A tyrosine at the end of a helix, followed directly by an arginine and a lysine, is the most distinctive residue of the site considered here on endoribonuclease YbeY from the Parcubacteria group. The site also takes in several strands, acidic loops and a cluster of histidines. The binder is a minibinder of 67 residues. All structures and outcomes below are computed, and however plausible, none has been checked by experiment.

The target sequence is MIKIVNLSSEEINEDLIRKAIKTTLEEEGSKISPSIAIVDSEEIKKLNFQYRKLDKPTDVLSFGEDINEIVICPEEVRKNGDDFNKELKEVAIHGVLHLLGYDHEDDESEAKKMFNKQNKYLKIN

The starting binder is QRPLTKEEAIDIIETANKPPFGKPLYTSKEQKEILEKLRNAKSDEEADRLVDEFLKKRGVYFGSKNQ

Predicted structure:
């Protein structure tokens, strides 16, 4: 079961996130059970500083291996585009693909593969 | 993003082992091992690479766009 904990000041559509993640896992043939934390901008800024020494917020963080956790900040997600529900699905899918080992930082070919899967799964949802 | 200093790399490893659900990213043994390598690093660039590799191996990723 996909566990979602909303620690933010905003109400968000958790079923939207759960469905997007479930679809992605099914399409990838994965049985992992990720945990999702929804947090405010100040909390994710603290995490970004903890891991990168960057004193700014970000929209999503992923912690893979045996952890399988995704942290989402709705305030930052809203800055990605005008359709909040679309952007929320996109970051949830993005986070799951990272948990599954996809990466977009080191190789243009791998980045293109990850992005194509992200767009495919966004359209299903 | 600028490379981390050796001191920043050490601080990350000492403080960052508690994600929101409280599950550790690495054991005390793994922490001691990476800190030893960081303290013996010959340059900031070496320390930066060590931390980057350590975190990526544990699947730590940031942001959803090419930022």
């Amino acid at each position: 079961m996909i566990k979602i904990v909303n620690l933010s000041s905003e109400e968000i559509n958790e079923d939207l996130i759960r469905k997007a993640i479930k679809t992605t896992l099914e399409e990838e043939g994965s049985k992992i059970s990720p945990s999702i934390a929804i947090v405010d901008s100040e909390e994710i800024k603290k995490l970004n500083f903890q891991y990168r020494k960057l004193d700014k917020p970000t929209d999503v963080l992923s912690f893979g291996e045996d952890i399988n956790e995704i942290v989402i900040c709705p305030e930052e997600v809203r800055k990605n585009g005008d359709d909040f529900n679309k952007e929320l699905k996109e970051v949830a899918i993005h986070g799951v693909l990272h948990l599954l080992g996809y990466d977009h930082e080191d190789d243009e070919s791998e980045a293109k593969k990850m992005f194509n899967k992200q767009n495919k799964y966004l359209k299903i949802n | 993003q600028r490379p981390l200093t050796k001191e920043e790399a050490i601080d990350i490893i000492e403080t960052a082992n508690k994600p929101p659900f409280g599950k550790p990213l690495y054991t005390s043994k793994e922490q001691k091992e990476i800190l030893e390598k960081l303290r013996n690093a010959k340059s900031d660039e070496e320390a930066d690479r060590l931390v980057d590799e350590f975190l990526k191996k544990r699947g730590v990723y940031f942001g959803s766009k090419n930022q």

The model cannot place this binder on the target with confidence. Each trial is compared with the working design, the best sequence found up to that point.

Trial 1 combines Thr15→Asn in the binder's first helix with Lys23→Ile and Lys65→Gln in its loops, and the variant is predicted to bind worse. It removes positive charge, but neither sequence has a reliable pose, so contacts cannot explain the decline.

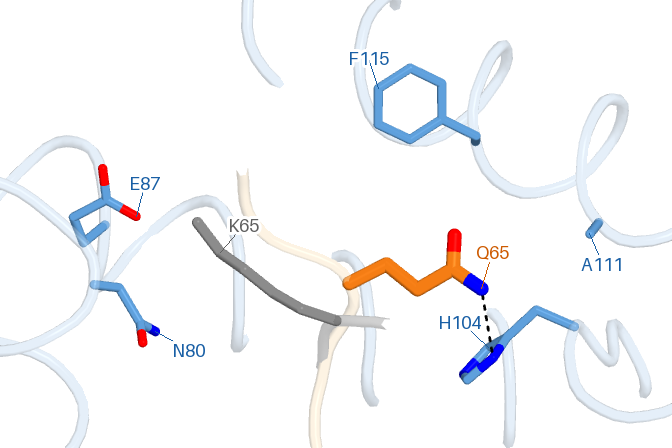
Lys65→Gln near target Asn80, His104 and Phe115, with the old side chain in gray, the new one in orange and target residues in blue. Only one of the repeated predictions is pictured each time, with dashes for its possible hydrogen bonds; a bond that most other predictions lack is treated as absent in the text.

The loop mutation Leu25→Gln, in trial 2, is inferior by the score. A polar amide replaces a hydrophobic side chain, and the binder's placement stays too uncertain to show why that matters.

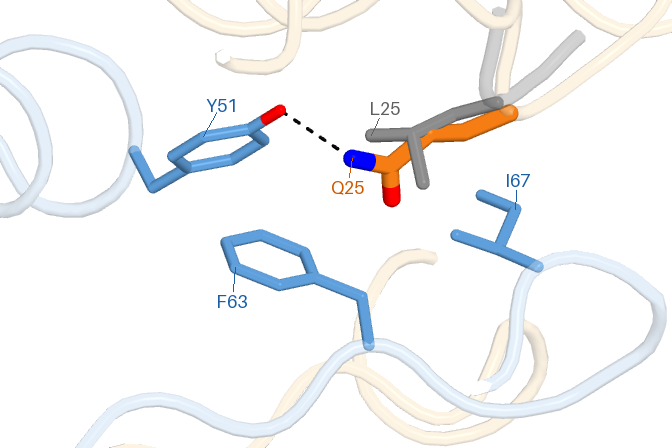
Leu25→Gln with target Tyr51, Phe63 and Ile67.

With Lys23→Trp in trial 3, the binder is less likely to bind, by the model. A large aromatic group at this loop position yields no dependable pose, and the starting sequence remains the working design.

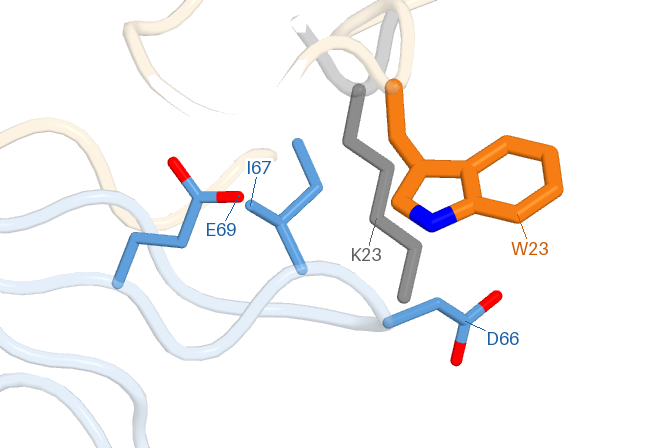
Lys23→Trp beside target Asp66, Ile67 and Glu69.

Trial 4 makes Lys65→Trp near the binder's C-terminus, and the result is expected to be a stronger binder. A confident pose now appears. The tryptophan lies against the target's His94, His104, Ala111, Met114, Phe115 and Gln118, and forms hydrogen bonds with His94 and Gln118. An indole offers both a broad nonpolar face and a hydrogen-bond donor, which probably suits this partly polar pocket better than a flexible, charged lysine. The mutation enters the working design.

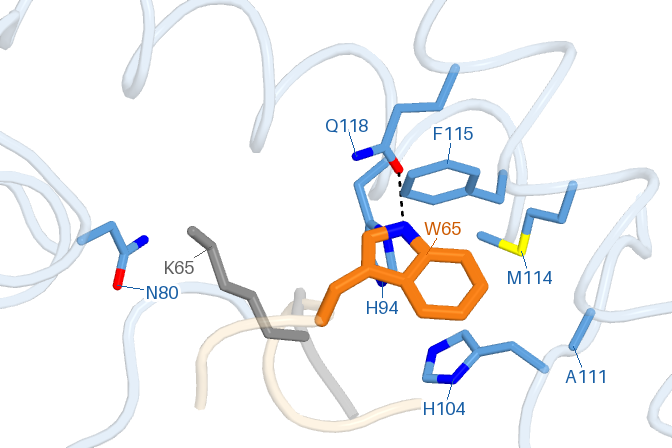
Lys65→Trp among target His94, His104, Met114, Phe115 and Gln118.

Phe21→Val, in trial 5, is predicted to bind about as well and is not adopted. The smaller loop residue gives up the target's Ser35 and Ile36 and reaches Val5, while keeping Ala37 and a backbone hydrogen bond to Glu69. Neighboring binder residues gain some contacts and lose others, so the ring appears dispensable.

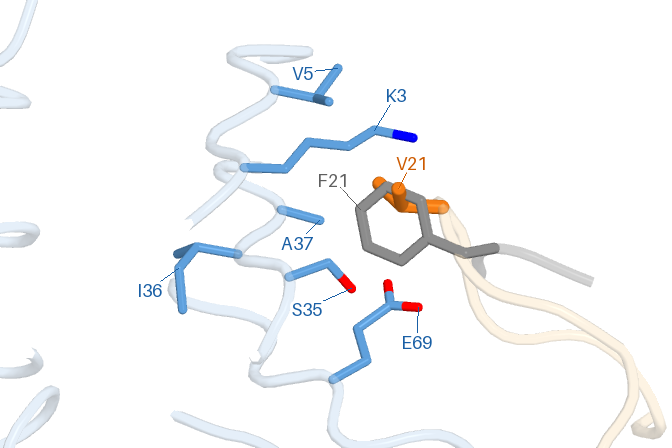
Phe21→Val against target Val5, Ser35, Ile36, Ala37 and Glu69.

Trial 6 brings together Ile12→Leu, Leu55→Phe and Ser64→Asn, and is far inferior by the score. The pose becomes unreliable. Previously, Ile12 in the first helix rested on the target's Tyr51 and Lys53, Leu55 in the third helix grazed Tyr51, and the loop residue Ser64 hydrogen-bonded to the target's Asp59. This trial cannot apportion the loss among them.

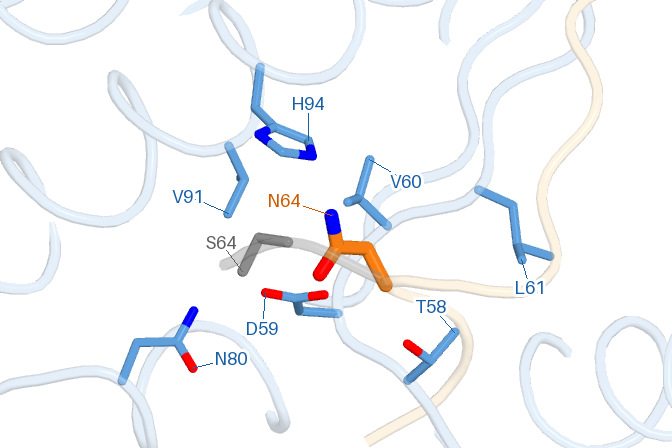
Ser64→Asn, laid onto the earlier design's pose, near target Asp59, Val60 and His94.

In trial 7, Leu55→Trp is predicted to bind better. Where leucine hardly reached the target's Tyr51, tryptophan packs against it and hydrogen-bonds to its backbone, a plausible benefit of a larger ring system carrying an NH group. The binder's Arg2 and Leu4 also engage the target's Arg52, although its Thr15 loses a backbone hydrogen bond to target Gln50. Trp55 is carried forward.

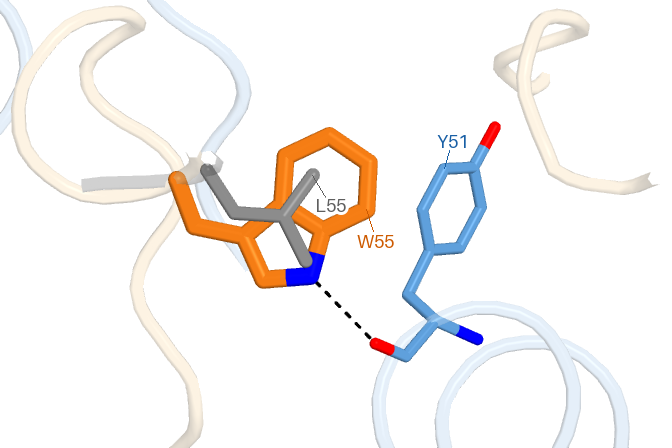
Leu55→Trp next to target Tyr51.

The charge reversal Glu53→Lys, in trial 8, leaves the design level by the score. Neither side chain at this third-helix position makes lasting contact with the target, which probably explains the tolerance. The working design keeps its glutamate.

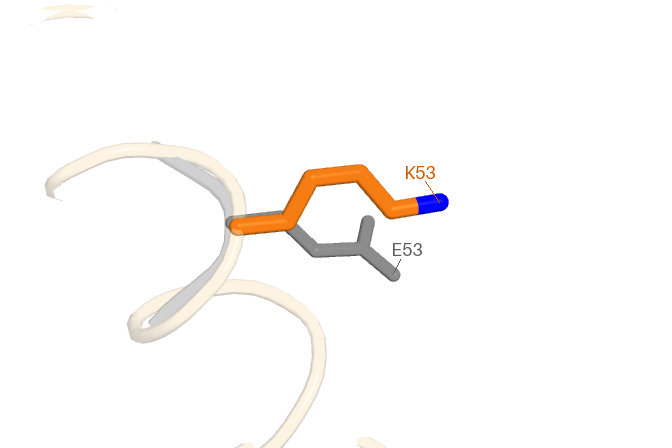
Glu53→Lys, with no target residue close enough to be drawn.

Trial 9, Asp48→Val in the same helix, is expected to give a weaker binder. The aspartate formed a salt bridge with the target's Arg52, which valine cannot replace, and the binder's Arg2 and Leu4 let go of that arginine too. A new salt bridge between binder Lys56 and target Asp103 apparently does not compensate.

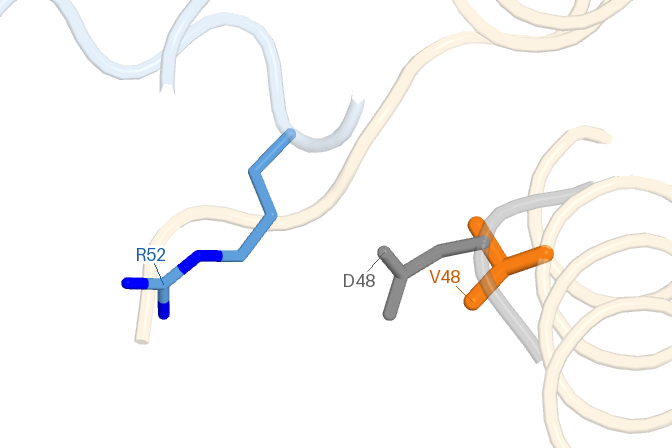
Asp48→Val with target Arg52.

Ala16→Gln, just past the first helix, makes the variant of trial 10 less likely to bind, by the model. Alanine sat against the target's Tyr51 and formed a backbone hydrogen bond with it, whereas glutamine holds no stable contact. The binder's Asn17 takes over that bond, but several contacts with target Arg52 disappear. The longer side chain may force the loop to shift.

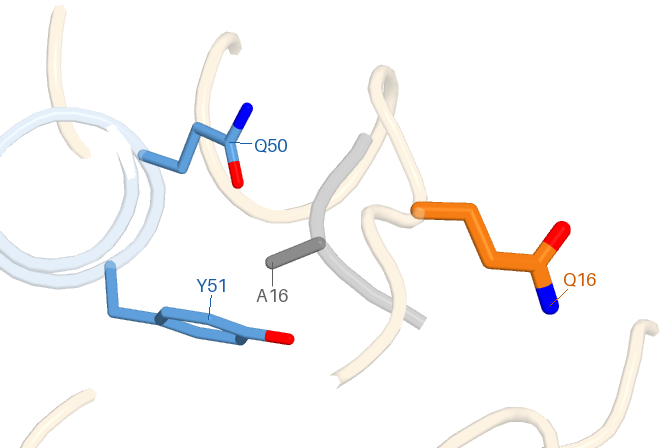
Ala16→Gln beside target Gln50 and Tyr51.

Trial 11 introduces Trp55→Met, Arg58→Asn and Trp65→Arg, and is predicted to bind far worse. The model no longer settles on a pose. Both tryptophans are gone, as is the helix residue Arg58, which lay on the target's Glu65 and bonded through its backbone to Gly64 and Glu65. Losing Trp65 is a likely contributor, given trial 4, but its share is not isolated.

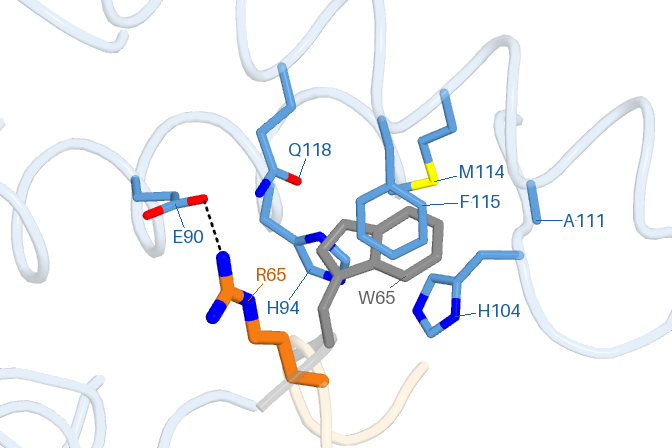
Trp65→Arg among target Glu90, His94, His104 and Phe115.

Together, Lys18→Pro, Leu25→Ser and Lys57→Arg leave the variant of trial 12 far inferior by the score, again without a trustworthy pose. Both lysines only brushed the target, while Leu25 covered its Tyr51, Phe63 and Ile67. Serine would cover that hydrophobic patch poorly, though proline could also distort the loop.

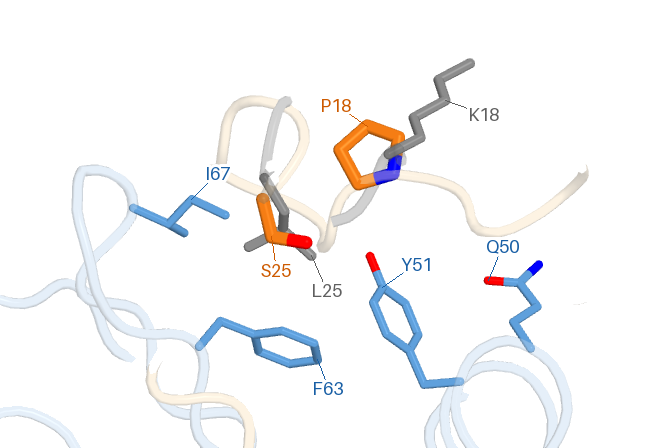
Leu25→Ser and Lys18→Pro near target Gln50, Tyr51, Phe63 and Ile67.

Trial 13 joins Asp11→Glu, Trp55→Leu and Val60→His, and a much weaker binder is expected. Its placement is uncertain. Asp11 had formed a salt bridge with the target's Lys53, and the binder's Val60 had rested on target Phe63. Leu55 was compatible with a confident pose in trial 4, so the reversion alone seems unlikely to explain the whole loss.

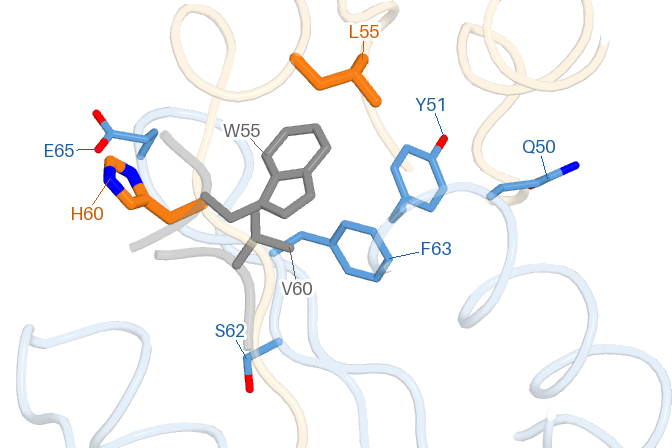
Val60→His and Trp55→Leu with target Tyr51, Phe63 and Glu65.

Ser64→Asn, made alone in trial 14, is predicted to bind far worse. Serine bonded to the target's Asp59 through both backbone and side chain while touching His94, and with asparagine the confident pose vanishes. The larger amide probably cannot fit the same geometry next to binder Trp65. This mutation may therefore have been enough to cause the decline in trial 6.

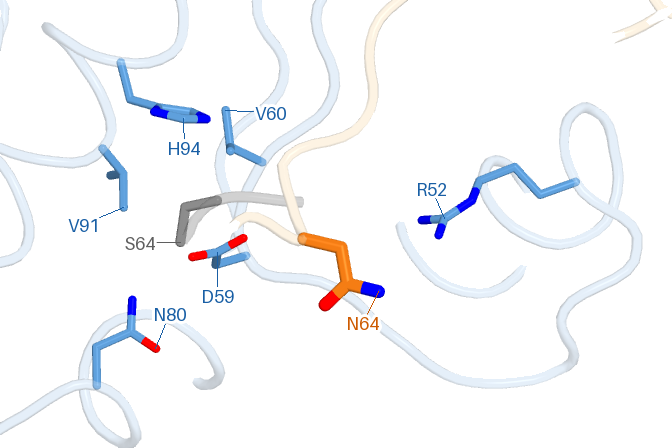
Ser64→Asn near target Asp59, Val60, Val91 and His94.

In trial 15, Leu25→Val, Arg58→Val and Tyr61→Arg make a design that is less likely to bind, by the model. Arg61 keeps the backbone pairing with the target's Ser62 and the contact with His98, and adds a salt bridge to Asp103. However, Val25 no longer reaches target Phe63, Val58 loses the backbone bonds to target Gly64 and Glu65, and contacts with target Arg52 fall away. These losses seem to outweigh the new ion pair.

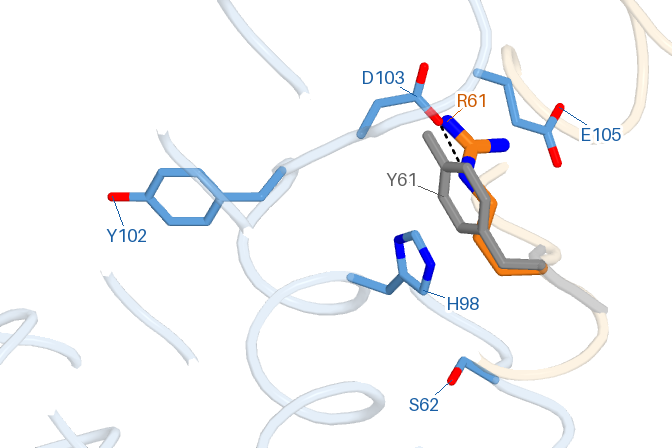
Tyr61→Arg with target Ser62, His98, Asp103 and Glu105.

Trial 16 combines Glu8→Asp, Pro20→Met and Arg49→Lys, and is far superior by the score. Asp8 touches the target's Lys53 as glutamate did, and binder position 49 stays clear of the interface. The loop residue Met20 keeps proline's contact with target Leu47, extends to Ala37 and forms a backbone hydrogen bond with Glu69. Nearby, binder Pro19 gains target Tyr51, and Thr15 recovers its bond to target Gln50. Methionine's reach and free backbone NH offer a plausible explanation, although no variant tests it alone. All three mutations pass into the working design.

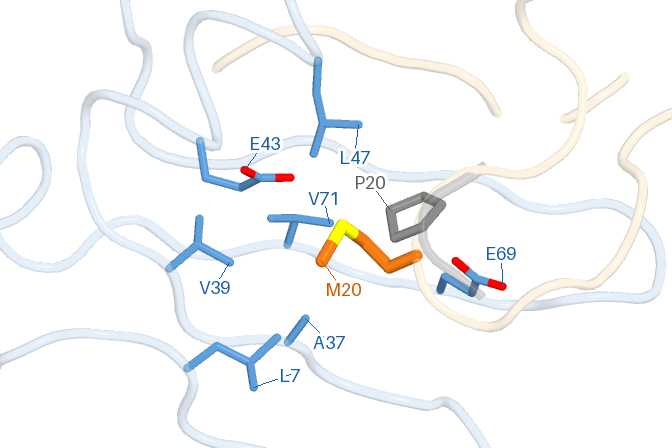
Pro20→Met among target Ala37, Val39, Leu47, Glu69 and Val71.

With Pro19→Tyr, the variant of trial 17 is expected to be a much weaker binder. Proline nestled against the target's Tyr51, Phe63 and Ile67, but tyrosine finds no lasting contact, and the backbone bonds from binder Thr15 and Met20 to the target are lost. The compact, rigid ring probably both fits the patch and shapes the loop.

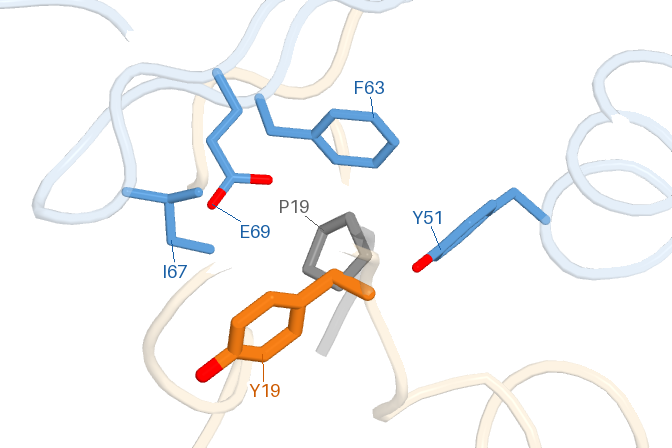
Pro19→Tyr by target Tyr51, Phe63, Ile67 and Glu69.

Trial 18 applies Lys56→Phe, Phe62→Tyr and Gln67→Glu, and is predicted to bind far worse. Phe56 forfeits the lysine's salt bridges to the target's Glu105 and Asp106. Tyr62 retains target Arg52 and Leu61 but loses Tyr51, and Glu67 leaves target Asp59, perhaps through charge repulsion. Each mutation removes a contact, and their effects cannot be separated.

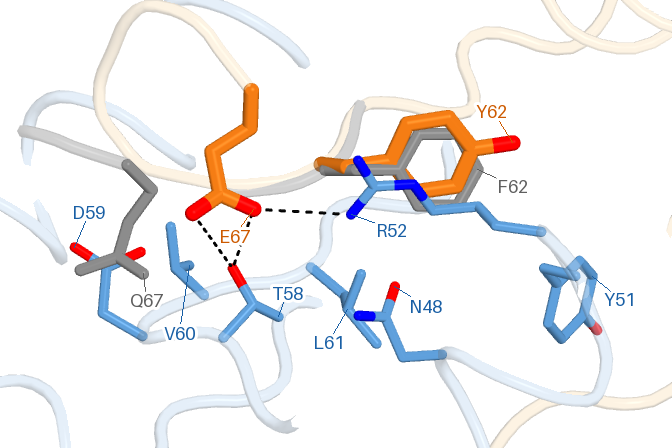
Phe62→Tyr and Gln67→Glu near target Tyr51, Arg52, Asp59 and Leu61.

The best design overall is that of trial 16, carrying Glu8→Asp, Pro20→Met, Arg49→Lys, Leu55→Trp and Lys65→Trp. It has a confident interface and is predicted to bind far better than the start.

Its sequence is QRPLTKEDAIDIIETANKPMFGKPLYTSKEQKEILEKLRNAKSDEEADKLVDEFWKKRGVYFGSWNQ

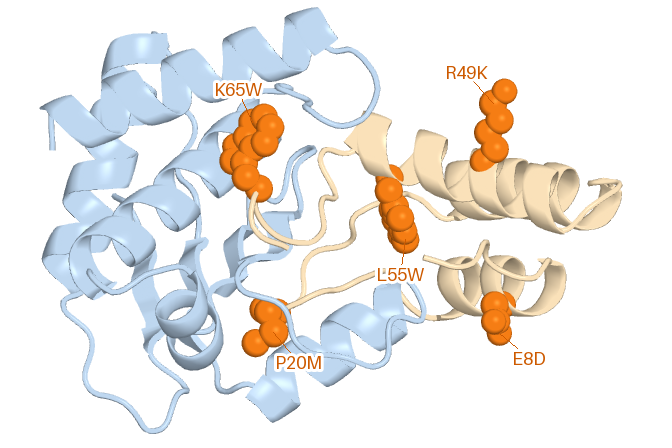
The final complex, with the target in pale blue, the binder in pale orange and the side chains that differ from the start as orange spheres.

The predictions favor a binder that places Trp65 in the pocket around the target's His94 and Phe115, with a small hydrogen-bonding serine at binder position 64. The preceding stretch, from binder Arg58 to Gly63, pairs its backbone with the target's around Val60, Ser62 and Gly64. On the patch around target Tyr51, the model prefers Trp55, a small Ala16 and a compact Pro19, accompanied by the hydrophobic Leu25 and Phe62. Met20 extends the interface toward target Ala37, with support only from a combined trial. Complementary charges line the edges, where binder Asp48 meets target Arg52, Asp11 meets Lys53, and Lys56 meets Glu105 and Asp106, though only Asp48 is tested alone.

Binder positions 21 and 53 tolerate the substitutions tried. The predictions argue against bulkier side chains at positions 16, 19 and 64 and against removing the acid at 48. Less directly, they also disfavor giving up either tryptophan or making position 25 polar.